# Designing a minibinder against bacterial COG2929

The target, a bacterial protein of the COG2929 family: MDFEYDINKSKQNKEKHNIDFEEAKLLWNDYNLIELPSKNNDNLENRFLLIGKIEKNYYTSIVTYRKEIIRIISVRRSRKKEIELYEKNR

The starting binder, 81 residues long: MKTREELAAEIRAAGGKPKPVFKRLMDELETATVEEGEQLVEEGKKVLAIFRAAGEYINAANAKMYLEHLERALAELRARQ

This is the structural model for those sequences.
Amino acid sequence: MDFEYDINKSKQNKEKHNIDFEEAKLLWNDYNLIELPSKNNDNLENRFLLIGKIEKNYYTSIVTYRKEIIRIISVRRSRKKEIELYEKNR
Amino acid sequence: MKTREELAAEIRAAGGKPKPVFKRLMDELETATVEEGEQLVEEGKKVLAIFRAAGEYINAANAKMYLEHLERALAELRARQ
Repeated sequence: MDFEYDINKSKQNKEKHNIDFEEAKLLWNDYNLIELPSKNNDNLENRFLLIGKIEKNYYTSIVTYRKEIIRIISVRRSRKKEIELYEKNR
Repeated sequence: MKTREELAAEIRAAGGKPKPVFKRLMDELETATVEEGEQLVEEGKKVLAIFRAAGEYINAANAKMYLEHLERALAELRARQ
């Protein structure tokens, strides 16, 4: 898997959510990772919401794609409804 | 081992998505020999190639993720032999 991200945004995400974007790559080890379209205000790049697990914890990431390259925009702990969607689609 | 044409048909039956095809490959790997597992990985590579050839980059990225899972499972099978 090939990833990209803004290093300053990764550092800000670590400060805010206790996970940086290098750590967020571990979500793609989750075979059961689910992907949902996300609302996009500029229409230049479609964003996707990915819900998965790292060890026993659930995380939700916002990404976009540049061909097969995954651009990580944000990552945080999953909300209750996001966890429910993950488990329903498991 | 399925041909490219058979895999393309399976992809169409799965609604054009890679996950159901890779679920079958993973399920078959559970009871496979190493040689059979190697053939299943080759099928996964063909699935990825089909999405790449069609320019379906999101499906190709997801297929690549599933292929990496399949490859790890084969490596574990080899280690147990």

The binder meets the target mainly through its fourth helix. On one side of the site, the target offers Phe48 and Tyr65 on strands and Lys67 and Glu68 in a loop. On the other lie its Met1, helical Trp28 and Asn29, and a loop containing Tyr31. Both chains have a Glu68, so keep track of whose is meant.

Every structure and outcome here is a computer prediction, not a measurement. Each mutant is compared with the parent sequence, the best design up to that point.

## 1. Ala61→Pro

What does proline do at binder position 61, in the fourth helix? It is predicted to be deleterious. Alanine rests against the target's Tyr65 and Glu68, whereas the mutant yields no reliable complex. Proline lacks a backbone NH and probably distorts the helix.

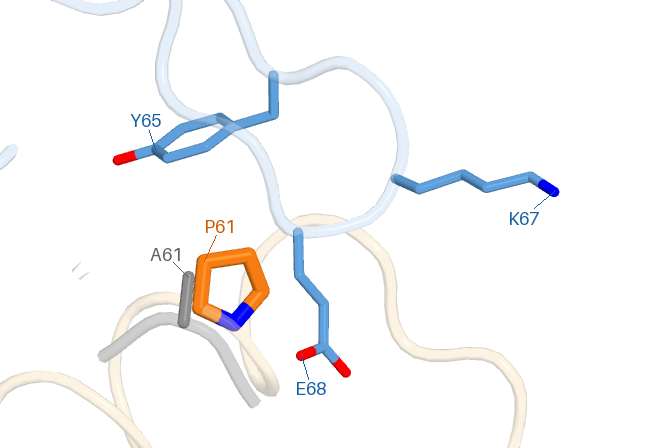
Ala61→Pro beside target Tyr65, Lys67 and Glu68, with the old side chain gray, the new one orange and target residues blue. The close-ups each come from a single predicted structure, whose polar contacts are dashed; the discussion ignores those that don't recur across predictions.

## 2. Ala61→Val

And valine in the same place? Predicted affinity is higher. Valine keeps both of alanine's contacts and also reaches the target's Ile70, suggesting that its branched, nonpolar side chain fills spare room. Val61 joins the parent sequence.

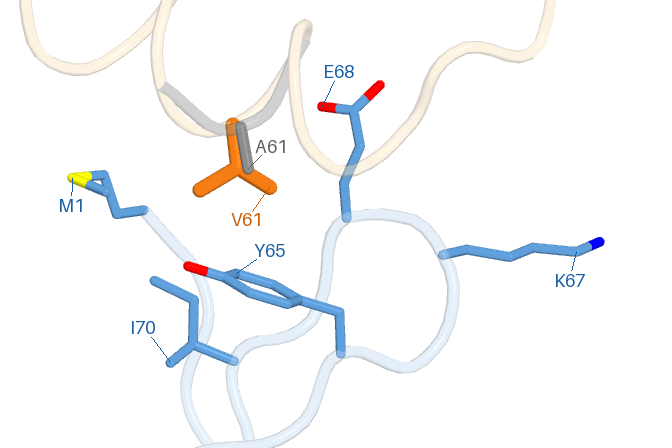
Ala61→Val with target Met1, Tyr65, Lys67, Glu68 and Ile70.

## 3. Phe22→Leu/Arg52→Ala

What follows from shrinking one residue in the second helix and one in the third? Predicted affinity is much lower. Phe22 only grazed the target's Tyr31, but Arg52 formed a salt bridge with the target's Glu68, and neither replacement keeps a steady contact. Binder Tyr57 and Ala60 also lose that glutamate, although Lys23 and Tyr66 gain hydrogen bonds. The missing salt bridge is the likelier cause, but the two mutations cannot be separated here.

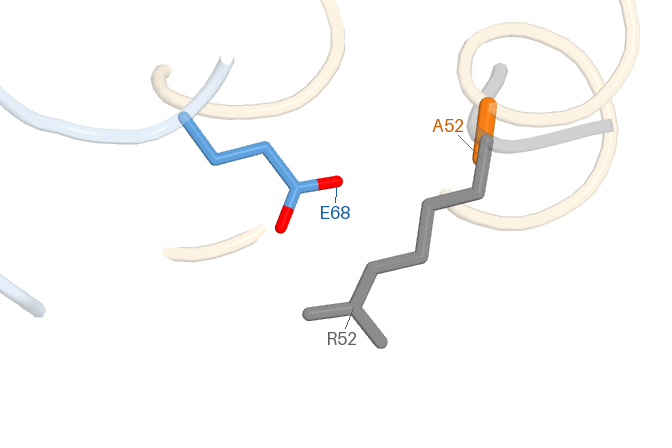
Arg52→Ala with target Glu68.

## 4. Ala60→Ser

How does a hydroxyl fare at binder position 60? The mutation is predicted to be deleterious. Serine still touches the target's Glu68, but binder Tyr57 no longer does, and His69 loses its hydrogen bond to the backbone of target Asn29. Serine favors helices less than alanine does, which may unsettle this stretch.

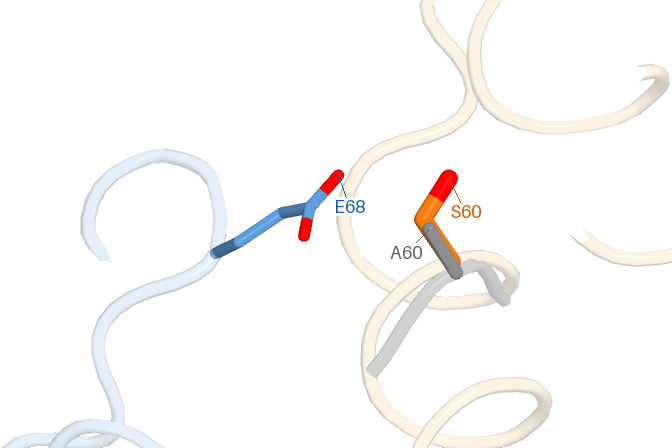
Ala60→Ser with target Glu68.

## 5. Tyr66→Val

What if valine replaces the ring at position 66 of the fourth helix? The change is predicted to be neutral. Either side chain leans on the target's Tyr31, and binder Lys19 picks up a hydrogen bond to the backbone of target Leu33. A smaller nonpolar group seems sufficient in this setting, but the parent sequence keeps Tyr66.

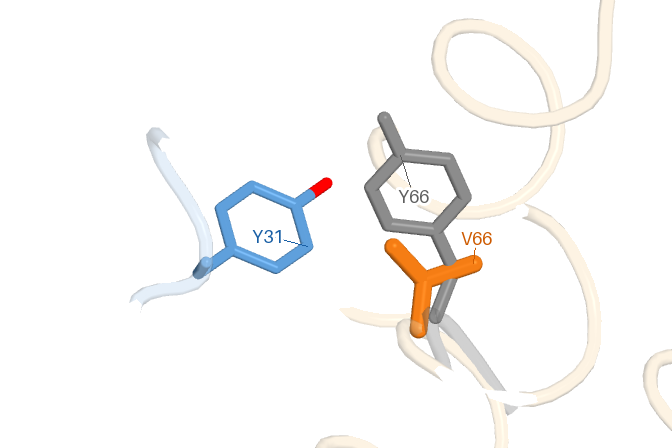
Tyr66→Val with target Tyr31.

## 6. Glu56→Asp/His69→Gln

What about shortening a loop residue while exchanging a ring in the fourth helix for an amide? Predicted affinity is lower. Position 56 has no steady target contact either way. Gln69 retains histidine's hydrogen bond to the backbone of target Asn29 and its contact with Tyr31, but no longer nestles against Asn29. Binder Asn62 gains a hydrogen bond to target Glu35. The ring's flat surface may be missed, though Asp56 could also contribute.

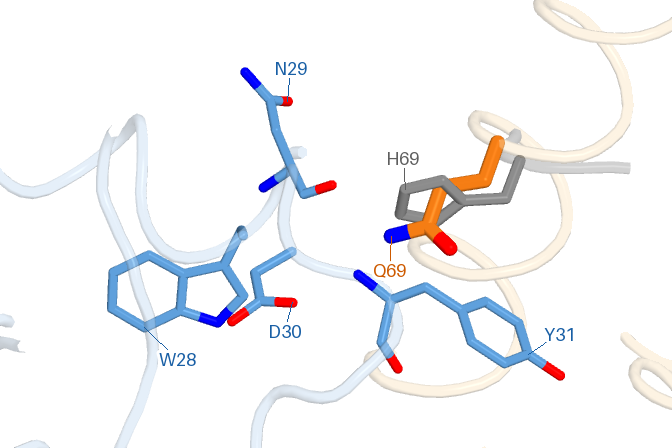
His69→Gln with target Trp28, Asn29, Asp30 and Tyr31.

## 7. Arg52→Tyr

How does tyrosine do in place of the third helix's arginine? It is predicted to be strongly deleterious. The salt bridge to the target's Glu68 becomes impossible, and the binder has no dependable placement. Both mutants lacking Arg52 fare badly, which suggests that its positive charge anchors this side.

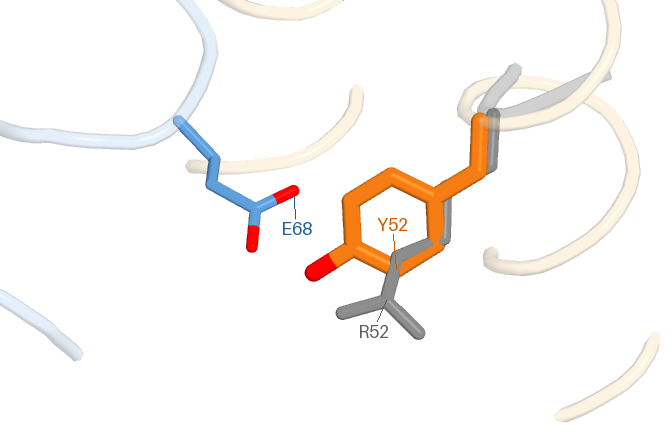
Arg52→Tyr with target Glu68.

## 8. Tyr57→Met

What happens with methionine at position 57, early in the fourth helix? Predicted affinity falls sharply. Tyrosine lies against the target's Lys67 and Glu68, while the mutant gives no trustworthy complex. A broad, rigid ring probably supports those long side chains better than a flexible one can.

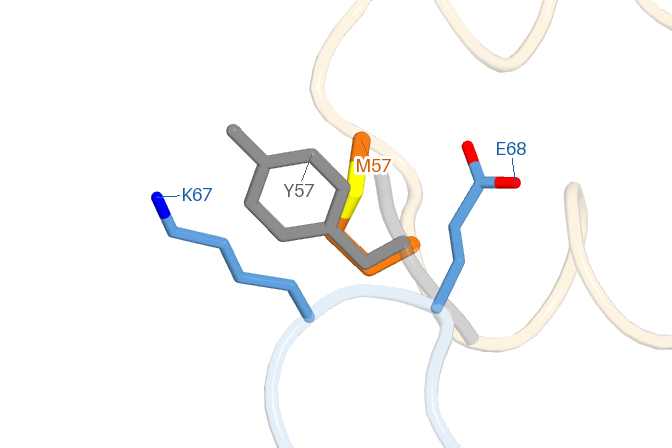
Tyr57→Met with target Lys67 and Glu68.

## 9. Lys23→Val

Does valine at position 23, in the second helix, make a difference? Predicted affinity is essentially unchanged. Lysine and valine both merely brush the target's Tyr31, so the position appears peripheral. Lys23 stays.

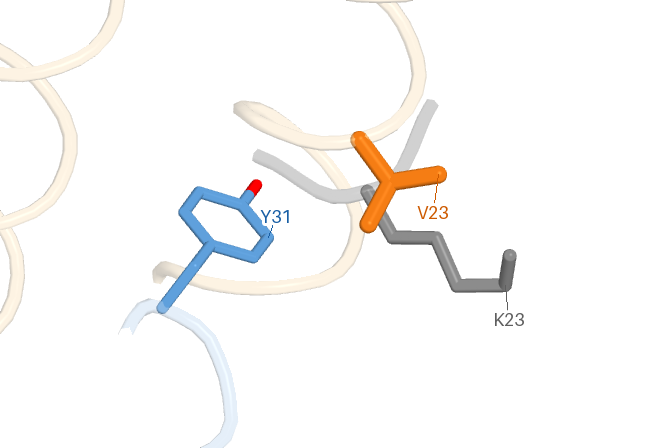
Lys23→Val with target Tyr31.

## 10. Met65→Arg

What does arginine do at binder position 65, in the fourth helix? It is predicted to be beneficial. It preserves methionine's contacts with the target's Met1 and Trp28, extends to Leu33, and hydrogen-bonds to the backbone of Asp30 and Tyr31. Binder Asn62 also gains a hydrogen bond to target Glu35. Arginine seems suited to two jobs, its hydrocarbon stem covering nonpolar surface while its tip donates hydrogen bonds. Arg65 is carried forward.

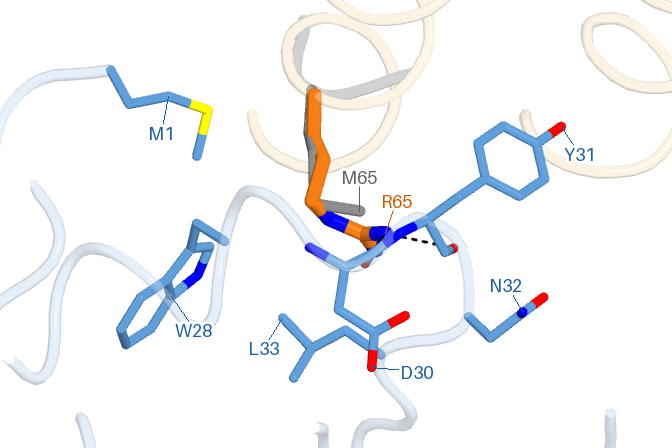
Met65→Arg with target Met1, Trp28, Asp30, Tyr31, Asn32 and Leu33.

## 11. Tyr66→Thr

With Arg65 in place, how does threonine serve at binder position 66? Predicted affinity is lower. Threonine still touches the target's Tyr31, and binder Met26 now does too, so the contacts do not explain the decline.

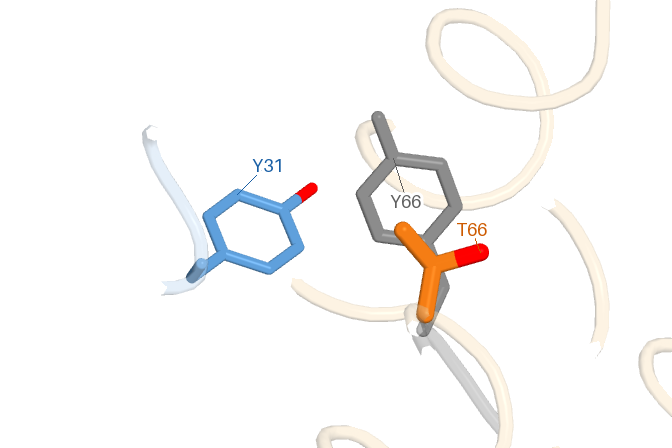
Tyr66→Thr with target Tyr31.

## 12. Tyr57→Arg/Arg65→Trp

What if binder position 57 takes a charge and position 65 a large ring? Together they are predicted to be highly deleterious. No credible complex remains to show what replaces Tyr57's contacts with target Lys67 and Glu68, or Arg65's with the region around target Tyr31. Either mutation could be responsible, since one removes an apparently important ring and the other a hydrogen-bonding tip.

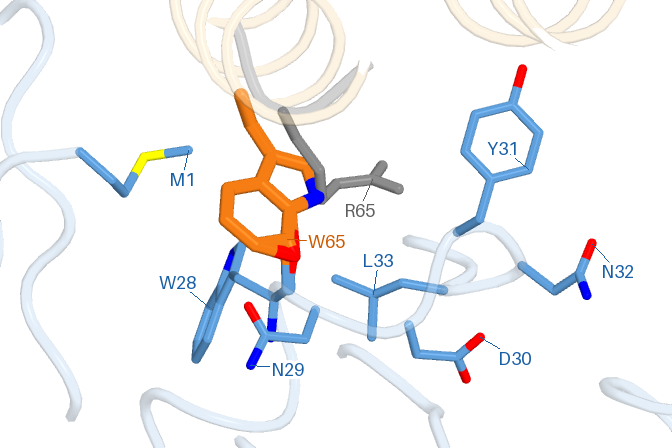
Arg65→Trp with target Met1, Trp28, Asn29, Asp30, Tyr31, Asn32 and Leu33.

## 13. Arg65→Gln

How does glutamine compare with arginine at binder position 65? Predicted affinity drops steeply. Glutamine still touches the target's Met1 and Trp28, and hydrogen-bonds to the backbone of Trp28 and Asp30. It loses the Leu33 contact and the bond to Tyr31, however, so a shorter, uncharged side chain seems unable to span the site.

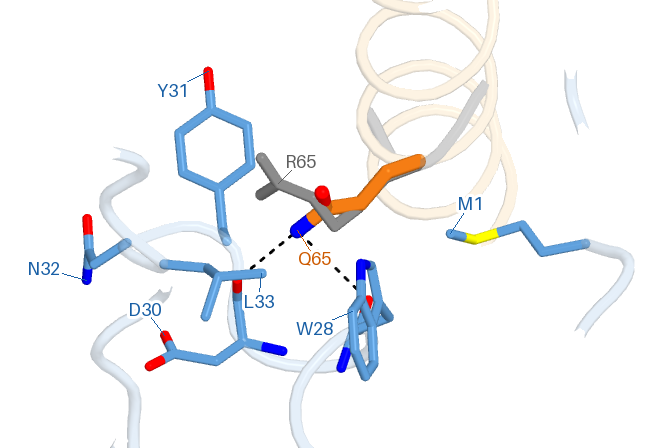
Arg65→Gln with target Met1, Trp28, Asp30, Tyr31, Asn32 and Leu33.

## 14. Asn62→His/His69→Phe

What comes of changing these two residues of the fourth helix together? Predicted affinity is much higher. His62 keeps asparagine's hydrogen bond to the target's Glu35 and also presses against that residue. Phe69 gives up the bond to the backbone of target Asn29, but covers Asp30 as well as Asn29 and Tyr31. Broader contact at both places plausibly outweighs the lost bond, though neither mutation can be credited alone. Both enter the parent sequence.

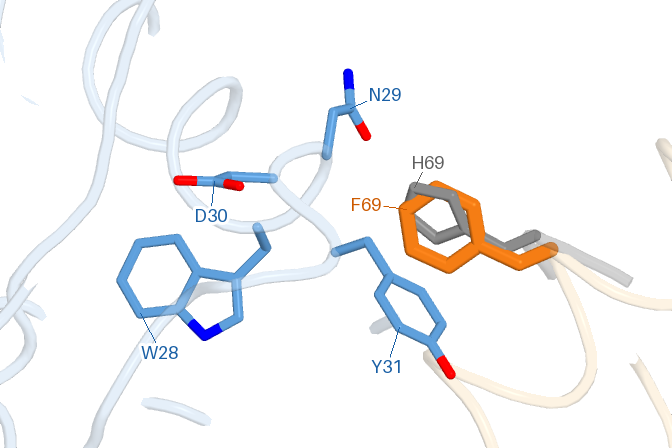
His69→Phe with target Trp28, Asn29, Asp30 and Tyr31.

## 15. Glu68→Val

What happens when the binder's own Glu68 becomes valine? The effect is predicted to be neutral. In the current parent sequence this glutamate only skims the target's Met1, and valine makes no steady contact, so there seems little to lose. The glutamate is retained.

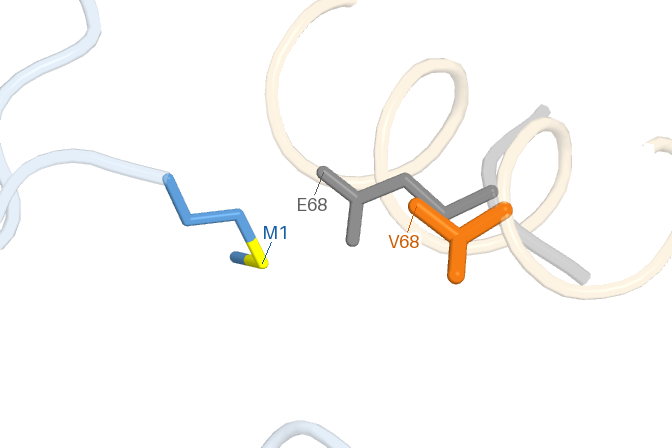
Binder Glu68→Val with target Met1.

## 16. Tyr66→Val

How does valine at position 66 fare now that the binder carries His62, Arg65 and Phe69? This time it is predicted to be strongly deleterious. Valine loses steady contact with the target's Tyr31, and binder Arg65 loses its hydrogen bond to that residue's backbone. Binder Met26 gains a contact with Tyr31 and binder Glu68 a bond to the backbone of target Met1, apparently without compensating. The ring may now help hold Tyr31 where Arg65 can reach it. A mutation that is neutral in one background need not be so in another.

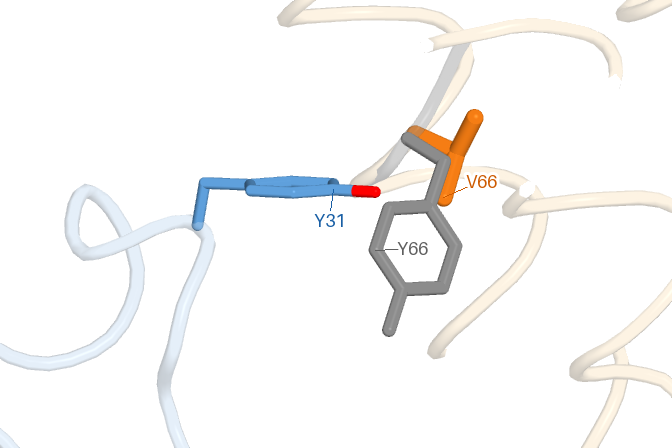
Tyr66→Val with target Tyr31.

## 17. Arg65→Lys

What about lysine, which carries the same charge, at binder position 65? Predicted affinity is lower. Lysine keeps the hydrogen bonds to the backbone of target Asp30 and Tyr31 but loses contact with Met1, Trp28 and Leu33. Arginine's advantage therefore seems to include its larger surface.

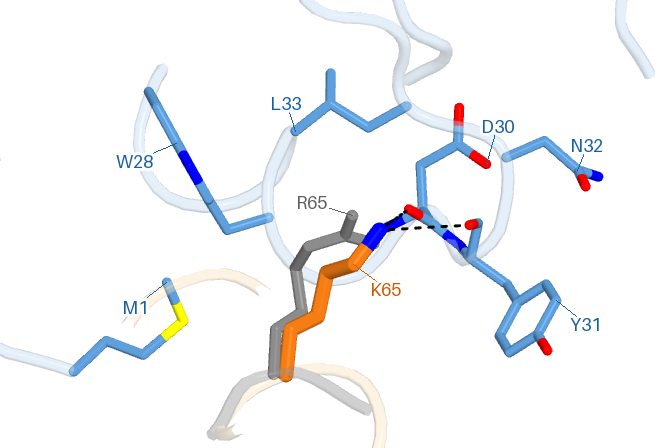
Arg65→Lys with target Met1, Trp28, Asp30, Tyr31, Asn32 and Leu33.

## What the target asks of a binder

The best design is mutant 14, which carries Ala61→Val/Asn62→His/Met65→Arg/His69→Phe. Its interface is modelled with confidence, and its predicted affinity is far above that of the starting binder.

Its sequence: MKTREELAAEIRAAGGKPKPVFKRLMDELETATVEEGEQLVEEGKKVLAIFRAAGEYINAVHAKRYLEFLERALAELRARQ

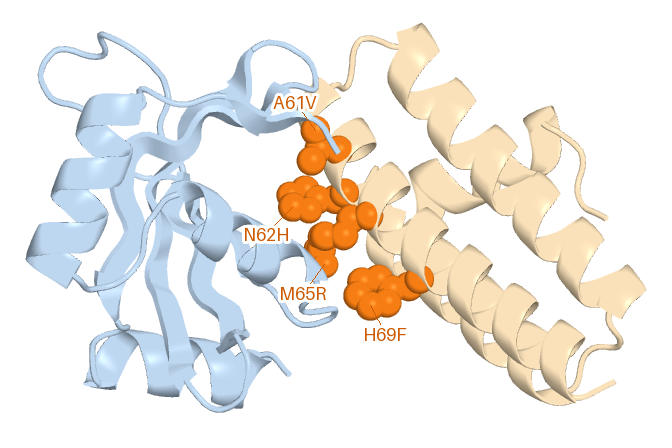
The final complex, with the target pale blue, the binder pale orange and side chains that differ from the start as orange spheres.

Around the target's Glu68, the predictions favor a salt bridge from binder Arg52, a ring at position 57 and alanine at 60. Beside them, binder Ile58 covers target Phe48 and Tyr65, and a compact nonpolar valine at 61 reaches target Ile70.

Around the target's Tyr31, they favor arginine at binder position 65, combining backbone hydrogen bonds with nonpolar contact, and aromatic rings at 66 and 69. Histidine at 62 engages target Glu35, though its benefit is seen only together with Phe69. Binder positions 23 and 68 each tolerate valine.

The predictions argue against proline at 61, serine at 60, removing the charge at 52 or the ring at 57, and substituting glutamine or lysine for Arg65. Once Arg65 is present, they also disfavor small side chains at 66.